# A nanobody against the helical face of a saposin B-type domain

A glutamate stood in the middle of the modelled site, a charged side chain on a helical surface that met both a phenylalanine and a tyrosine from the binder. It belonged to a saposin B-type domain-containing protein from Strongyloidea, and the sequence used may represent a single domain of that protein.

Target sequence: MQTLLTTISSILLALSSAQKDGMMCSFCMTIVANTQDAYGPAIENTTDLELLRYFQKECPRYAVKSTMLAGECEYLVSEHPLVFFRDLRTGKSPLDTCMDCGSC

Starting nanobody (VHH): DVQLVESGGGLVQPGGSLRLSCAASGFTFSSYSMGWFRQAPGKEREFIGGISKNGLFTYYAVSVKGRFTISRDNSKNTLYLQMNSLRPEDTAVYYCAARRRPVGFSASAYDYWGQGTLVTVSS

Here is the predicted structure of the unmutated complex.
Amino acid sequence: MQTLLTTISSILLALSSAQKDGMMCSFCMTIVANTQDAYGPAIENTTDLELLRYFQKECPRYAVKSTMLAGECEYLVSEHPLVFFRDLRTGKSPLDTCMDCGSC
Amino acid sequence: DVQLVESGGGLVQPGGSLRLSCAASGFTFSSYSMGWFRQAPGKEREFIGGISKNGLFTYYAVSVKGRFTISRDNSKNTLYLQMNSLRPEDTAVYYCAARRRPVGFSASAYDYWGQGTLVTVSS
């Protein structure tokens, strides 16, 4: 009885966690794709400071349409700047970038 | 016991400047996003600007963008609002507020609030 209830609770927590990760993953991939579109191949020549300045302008612009998208933008730059900027410059796919940052 | 204490309010003429401070205690200031709100008599509290926990991202209401500047000093647990080119419609009680989440403009999203400081812009 208790083992079954514990197993059911773990499954429900896992499902809730996967749903949350899916939303964050989608927001992250949108941000990566938009950045790749904005820079094209020139992104490989950017510095960390140049990318930071770009996102300082871009993250607030996302808030006009979606505060959750802006929040993910802020999170990536604030919590994972080294990994995020490295993967942007090396041309990793949106999915691979966002897996490396923990959003997917 | 969390406290947010605003200061620096007062009477100023149109076109003038004023700097507000918000001293924080009782929580880890550097872990919170901060916002400034204002409430004019008979009106609802309005979001005027916000700043991320590390200070890298700032947000402004259209009515104040270009005139007001938000900053923070995490080593002093203090939030600031520099108000320039003040207008009579800026007259309000100004509140600082703190939230754990990085972005949000609704007053209901903020966990902690100050008592407010009155700013009066009048000739």

All structures were predicted, and every binding outcome came from scoring their interfaces rather than from measurement. Residues are numbered sequentially along each chain, without an antibody numbering scheme.

That glutamate was target Glu74. In the binder's CDR2, Tyr59 hydrogen-bonded to it and rested against target Pro60 and Ala63, while Phe57 lay across target Gln56, Cys59, Glu74 and Val77. In the same loop, Lys53 formed a salt bridge with target Glu79, Asn54 hydrogen-bonded to target Ser78, and Leu56 made a backbone hydrogen bond with target Gln56. From CDR3, Pro102 covered target Gly71, and Phe105 met target Ala63 and Thr67.

Each variant was made from the baseline, meaning the best design up to that point. All substitutions were in the binder.

## The CDR2 and CDR3 footprint

The first variant combined serine 52 to arginine, asparagine 54 to serine and proline 102 to histidine, and was predicted to bind more weakly than the starting baseline. Ser52 had grazed target Glu74, Asn54 had bonded to target Ser78, and Pro102 had covered target Gly71. Arginine could in principle pair with the glutamate, but the model found no reliable placement for the variant.

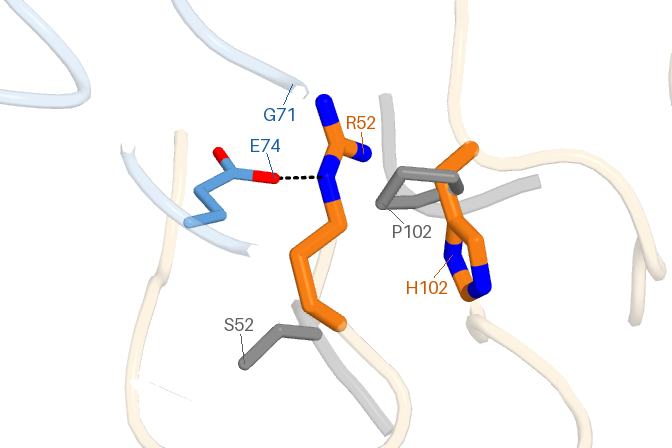
Proline 102 to histidine and serine 52 to arginine, with old side chains in gray, new ones in orange, and target Gly71 and Glu74 in blue. Throughout, dashed lines are the polar contacts of just the one model drawn; the text goes by what most predictions agree on, which may be fewer bonds.

With tyrosine 59 to lysine and phenylalanine 105 to arginine, computed binding went down. Both rings had lain against target Ala63, and the tyrosine had also bonded to target Glu74. The new pose was uncertain, but flexible, charged chains were probably poor replacements for flat rings over this partly nonpolar patch.

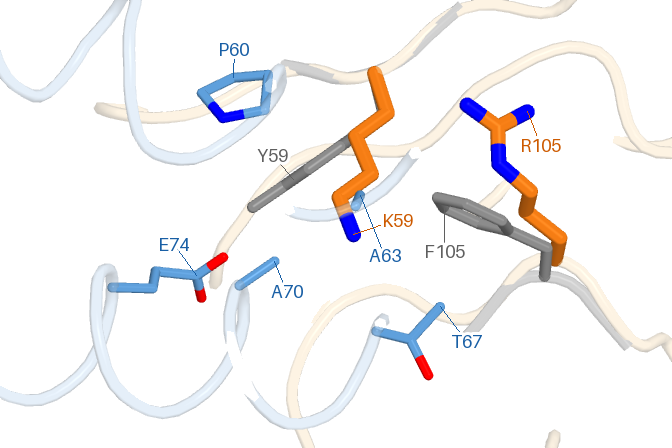
Tyrosine 59 to lysine and phenylalanine 105 to arginine, overlaid on the baseline pose near target Pro60, Ala63, Thr67 and Glu74.

Valine 103 to alanine, alone in CDR3, decreased predicted affinity. Val103 had made only glancing contact with target Thr67 and Glu74, yet the variant could not be placed with confidence. The contacts did not explain this, though the branched valine may have helped shape the loop.

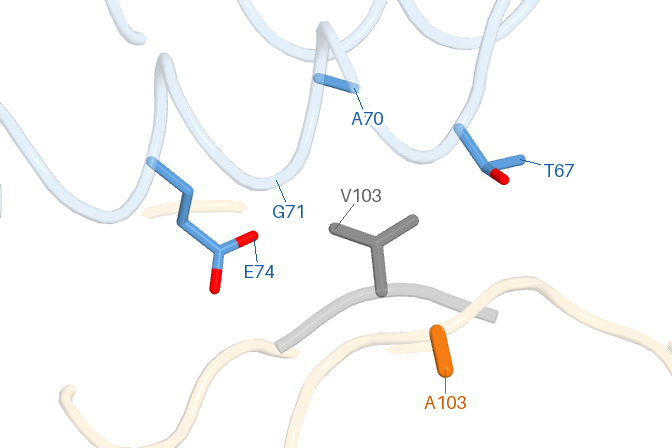
Valine 103 to alanine, overlaid on the baseline pose near target Thr67, Ala70, Gly71 and Glu74.

A variant carrying lysine 53 to tyrosine, phenylalanine 57 to methionine and proline 102 to asparagine was less likely to bind, by the model. It gave up the charge that paired with target Glu79, the ring over target Cys59 and Val77, and the rigid residue on target Gly71. No dependable pose emerged, and any of these losses could have mattered.

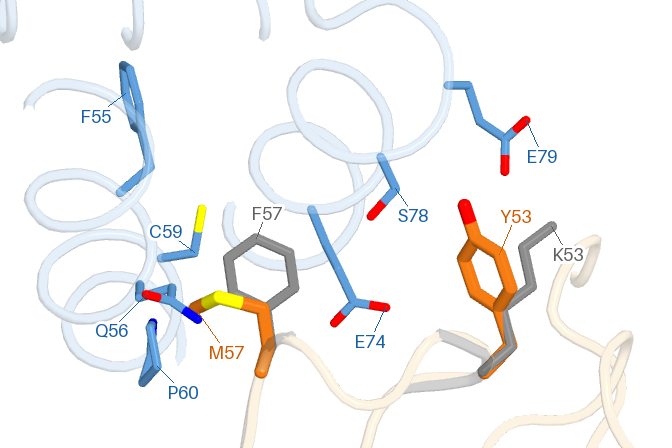
Phenylalanine 57 to methionine and lysine 53 to tyrosine, overlaid on the baseline pose near target Gln56, Cys59, Glu74 and Glu79.

## CDR2 beside target Ser78

Changing only asparagine 54 to arginine lowered predicted affinity. The short amide had hydrogen-bonded to target Ser78, whereas the arginine variant had no well-defined pose. Despite the nearby negative charge of target Glu79, a long cationic side chain seemed ill suited to this spot.

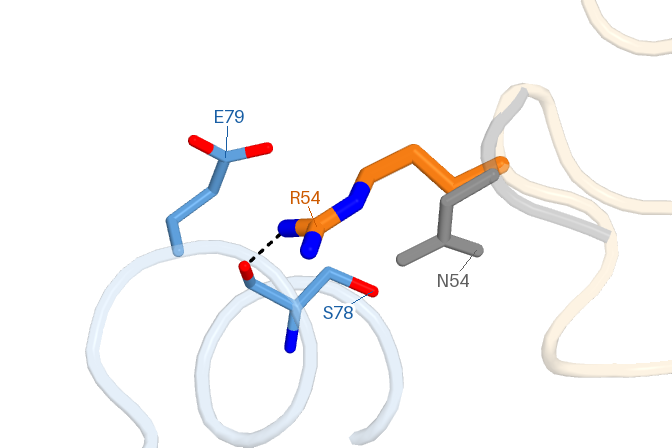
Asparagine 54 to arginine beside target Ser78 and Glu79.

Asparagine 54 to aspartate with serine 106 to asparagine raised predicted affinity, and both entered the baseline. Asp54 kept the hydrogen bond to target Ser78, while position 106 in CDR3 made no lasting target contact before or after. Aspartate is about the size of asparagine and its carboxylate is a good acceptor for a hydroxyl, which may have helped, but the two substitutions were not separated.

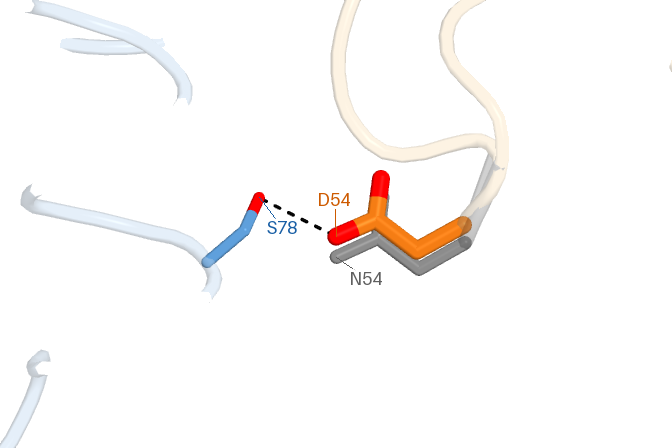
Asparagine 54 to aspartate beside target Ser78.

Aspartate 54 to histidine with phenylalanine 57 to glutamine sent computed binding far below the new baseline. The partner of target Ser78 became a bulkier ring, and the aromatic group spanning target Gln56, Cys59, Glu74 and Val77 became a polar amide. Lost nonpolar packing was a plausible cause, though the new contacts could not be determined.

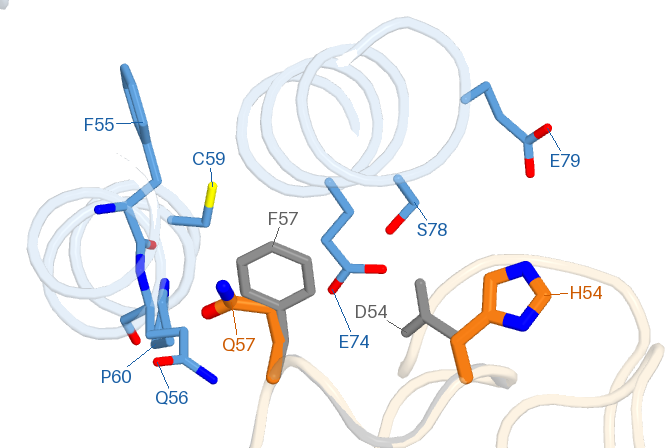
Phenylalanine 57 to glutamine and aspartate 54 to histidine, overlaid on the baseline pose near target Gln56, Cys59, Glu74 and Ser78.

## Around target Pro60 and Glu74

The variant with threonine 58 to glycine, tyrosine 59 to isoleucine and proline 102 to alanine was predicted to bind much more weakly. Thr58 had only brushed target Pro60, but Tyr59 had both pressed against and bonded to target Glu74, and Pro102 had sat on target Gly71. The model settled on no pose. Isoleucine cannot supply the tyrosine's hydrogen bond, and adding a glycine while removing a proline may have loosened both loops.

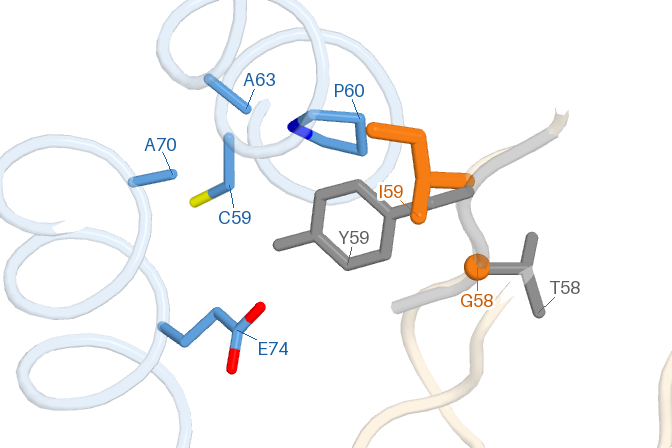
Tyrosine 59 to isoleucine and threonine 58 to glycine, overlaid on the baseline pose near target Pro60, Ala63 and Glu74.

After phenylalanine 57 to leucine, threonine 58 to isoleucine and proline 102 to leucine, predicted affinity decreased sharply. The old contacts, including those with target Val77, Pro60 and Gly71, gave way to an uncertain placement. All the new side chains were nonpolar, which suggested that hydrophobicity without the original shapes was not enough.

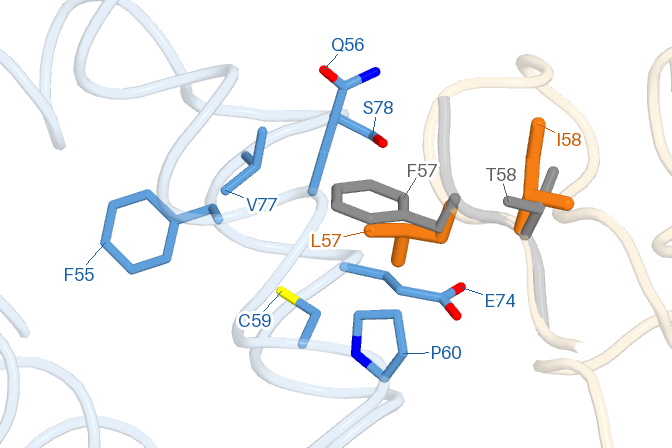
Phenylalanine 57 to leucine and threonine 58 to isoleucine, overlaid on the baseline pose near target Gln56, Cys59, Pro60 and Val77.

The variant with serine 52 to asparagine, arginine 99 to isoleucine and arginine 101 to leucine was predicted to bind more tightly and became the baseline. Asn52 lay against target Glu74, which the serine had scarcely reached, and binder Pro102 gained contact with target Met68. Positions 99 and 101 had no steady contact with the target in either form, so any contribution from them was probably indirect, through the shape or charge of CDR3.

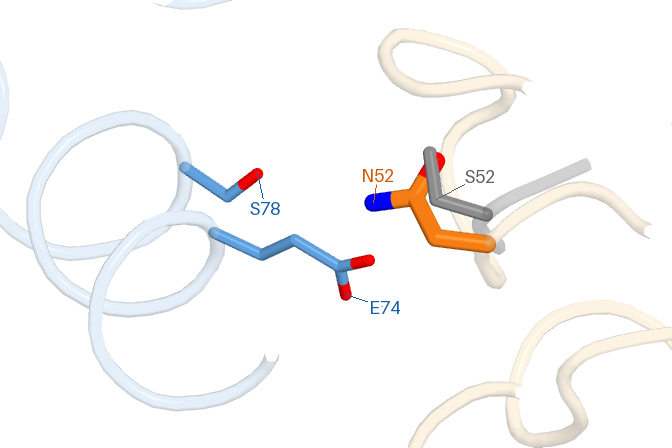
Serine 52 to asparagine near target Glu74 and Ser78.

Tyrosine 59 to serine, on its own, made computed binding drop steeply. The ring had covered target Pro60 and Ala63 and carried its hydroxyl out to target Glu74, and without it the binder had no convincing pose. Serine retains a hydroxyl but lacks the reach and surface of tyrosine, so a hydroxyl alone appeared insufficient here.

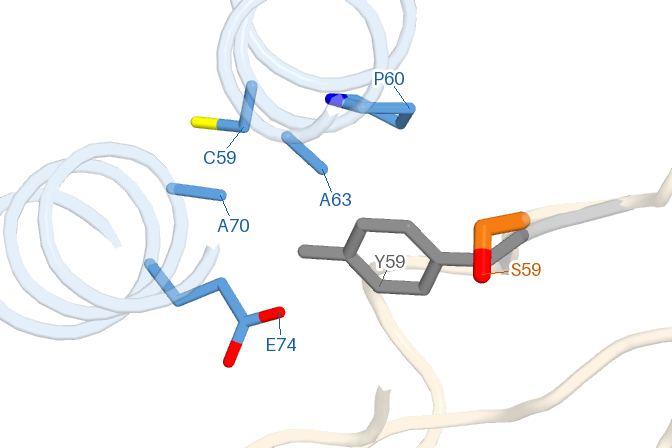
Tyrosine 59 to serine, overlaid on the baseline pose near target Pro60, Ala63 and Glu74.

## CDR3 and the edge of CDR2

Glycine 104 to glutamate, on its own, made computed binding go up and was carried forward. The glycine had hardly met target Thr67, whereas Glu104 lay along it and formed a hydrogen bond. Threonine offers both a methyl group for the glutamate's carbon chain and a hydroxyl for its carboxylate. That gain apparently outweighed the loss of the contact between binder Pro102 and target Met68.

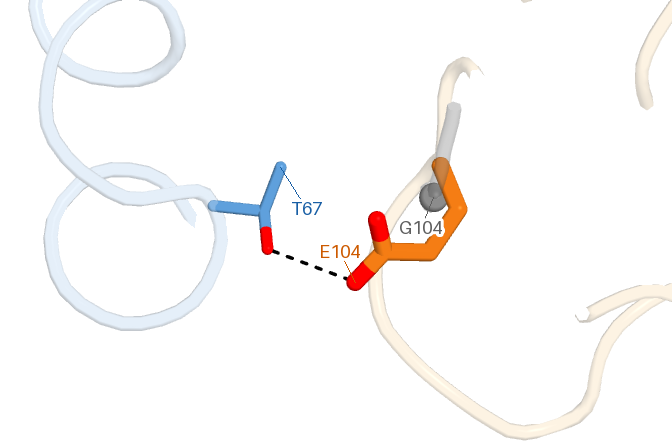
Glycine 104 to glutamate beside target Thr67.

With asparagine 52 to serine, asparagine 106 to serine and alanine 109 to serine, predicted affinity increased, and this variant became the baseline. Position 52 returned to a faint touch on target Glu74, and CDR3 positions 106 and 109 still had no persistent target contact, so the contacts offered no explanation. Two of the substitutions restored starting residues, suggesting that neither Asn52 nor Asn106 had been essential to the earlier gains.

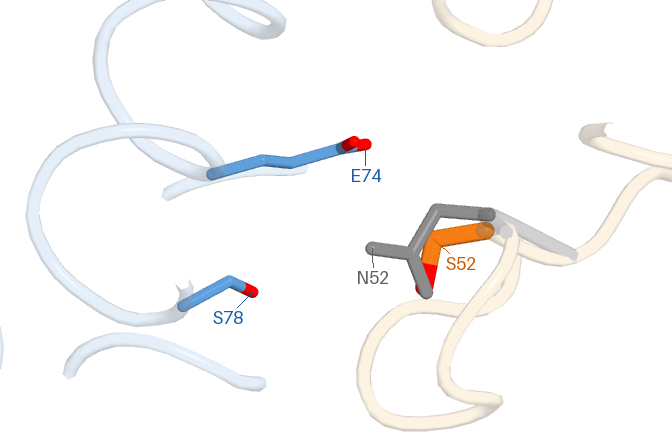
Asparagine 52 to serine near target Glu74 and Ser78.

## The aromatic patch and its polar rim

Tyrosine 59 to arginine with valine 103 to threonine left the nanobody far less likely to bind, by the model. Tyr59 had engaged target Pro60, Ala63 and Glu74, while Val103 had skimmed target Thr67. As with the earlier lysine at position 59, a positive charge offered to the glutamate yielded no reliable pose, although both variants carried a second substitution.

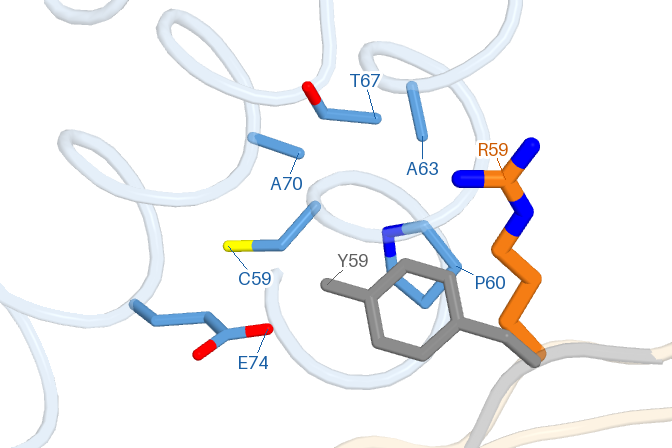
Tyrosine 59 to arginine, overlaid on the baseline pose near target Pro60, Ala63 and Glu74.

For serine 52 to threonine with aspartate 54 to threonine, predicted affinity was much lower. Ser52 had lightly touched target Glu74 and Asp54 had bonded to target Ser78, but the threonines could not be positioned with any certainty. Branching close to the backbone may have strained the CDR2 turn, or the carboxylate may have been missed.

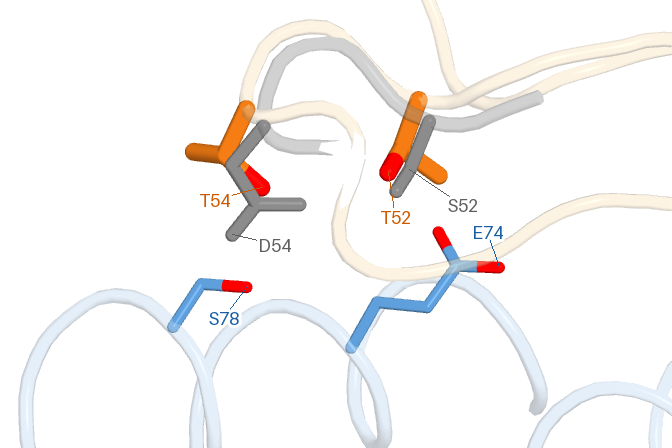
Aspartate 54 to threonine and serine 52 to threonine near target Glu74 and Ser78.

Pairing phenylalanine 57 to histidine with threonine 58 to isoleucine brought a large fall in computed binding. In this baseline Phe57 reached target Phe55 as well as its original partners, while Thr58 remained at the fringe of target Pro60. The variant's pose was unresolved. Histidine kept a ring, but perhaps one too small and polar for that surface.

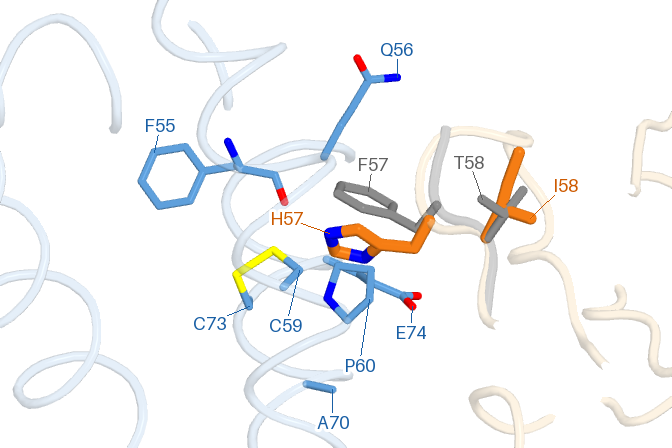
Phenylalanine 57 to histidine and threonine 58 to isoleucine, overlaid on the baseline pose near target Phe55, Gln56, Cys59 and Pro60.

A variant with phenylalanine 57 to leucine, tyrosine 59 to arginine and phenylalanine 105 to isoleucine was predicted to bind far more weakly. It removed the rings that had covered target Phe55, Cys59, Ala63, Thr67 and their neighbours, and no trustworthy arrangement replaced them. This was consistent with a need for aromatic packing, without showing each ring's share.

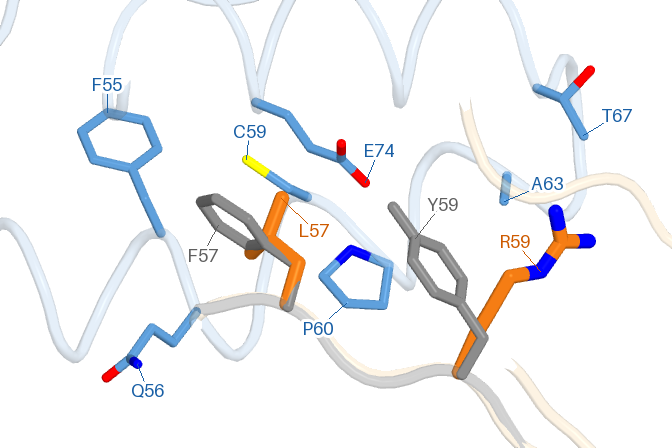
Phenylalanine 57 to leucine and tyrosine 59 to arginine, overlaid on the baseline pose near target Phe55, Cys59, Pro60, Ala63 and Glu74.

Serine 31 to threonine, threonine 58 to lysine and glutamate 104 to leucine together decreased predicted affinity greatly. Position 31 in CDR1 still made no steady contact, and Lys58 grazed target Pro60 as the threonine had. Leu104 stayed against target Thr67 but could not hydrogen-bond to it. That lost bond was the most visible explanation, though the other substitutions may have contributed.

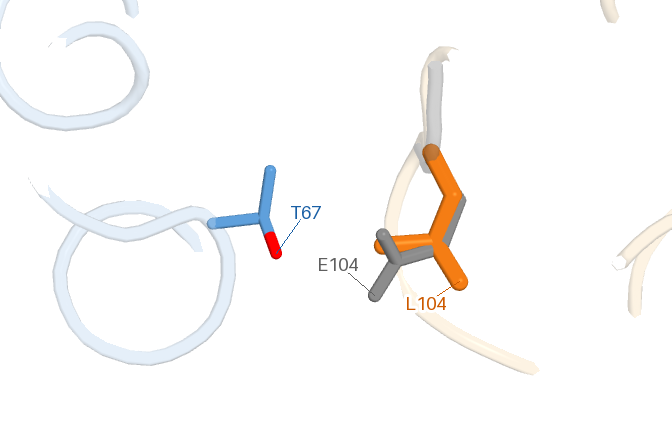
Glutamate 104 to leucine beside target Thr67.

## The whole interface

The best design overall was: DVQLVESGGGLVQPGGSLRLSCAASGFTFSSYSMGWFRQAPGKEREFIGGISKDGLFTYYAVSVKGRFTISRDNSKNTLYLQMNSLRPEDTAVYYCAAIRLPVEFSASSYDYWGQGTLVTVSS

It carried asparagine 54 to aspartate, arginine 99 to isoleucine, arginine 101 to leucine, glycine 104 to glutamate and alanine 109 to serine. Its predicted affinity was far higher than that of the starting nanobody, and its interface was modelled with moderate confidence.

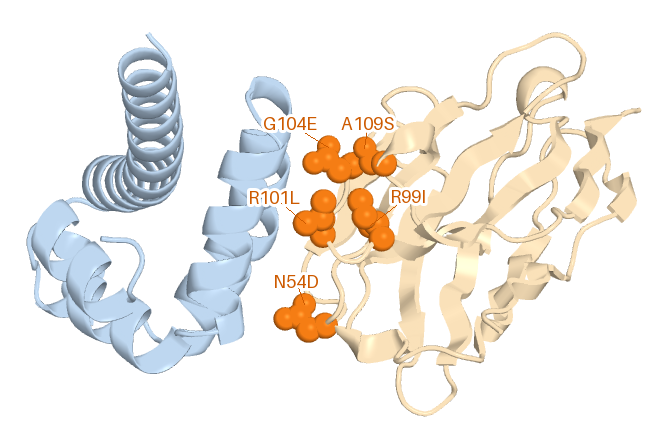
The final complex, with the target in pale blue, the binder in pale orange and side chains that differ from the start as orange spheres.

The predictions favored an aromatic centre on the binder. The clearest case was Tyr59, whose ring covered target Pro60 and Ala63 while its hydroxyl reached target Glu74. Phe57 over target Phe55, Cys59 and Val77, Phe105 over target Ala63 and Thr67, and the compact Pro102 on target Gly71 completed the packing, although these were only ever replaced in combinations.

Around that centre, the predictions favored polar partners: a short acceptor such as Asp54 for target Ser78, Glu104 for target Thr67, and the retained Lys53 for target Glu79, alongside the backbone bond from Leu56 to target Gln56. They argued against shrinking binder Tyr59 or Val103, putting arginine at position 54, and combinations that traded the interface rings for charged, polar or aliphatic side chains.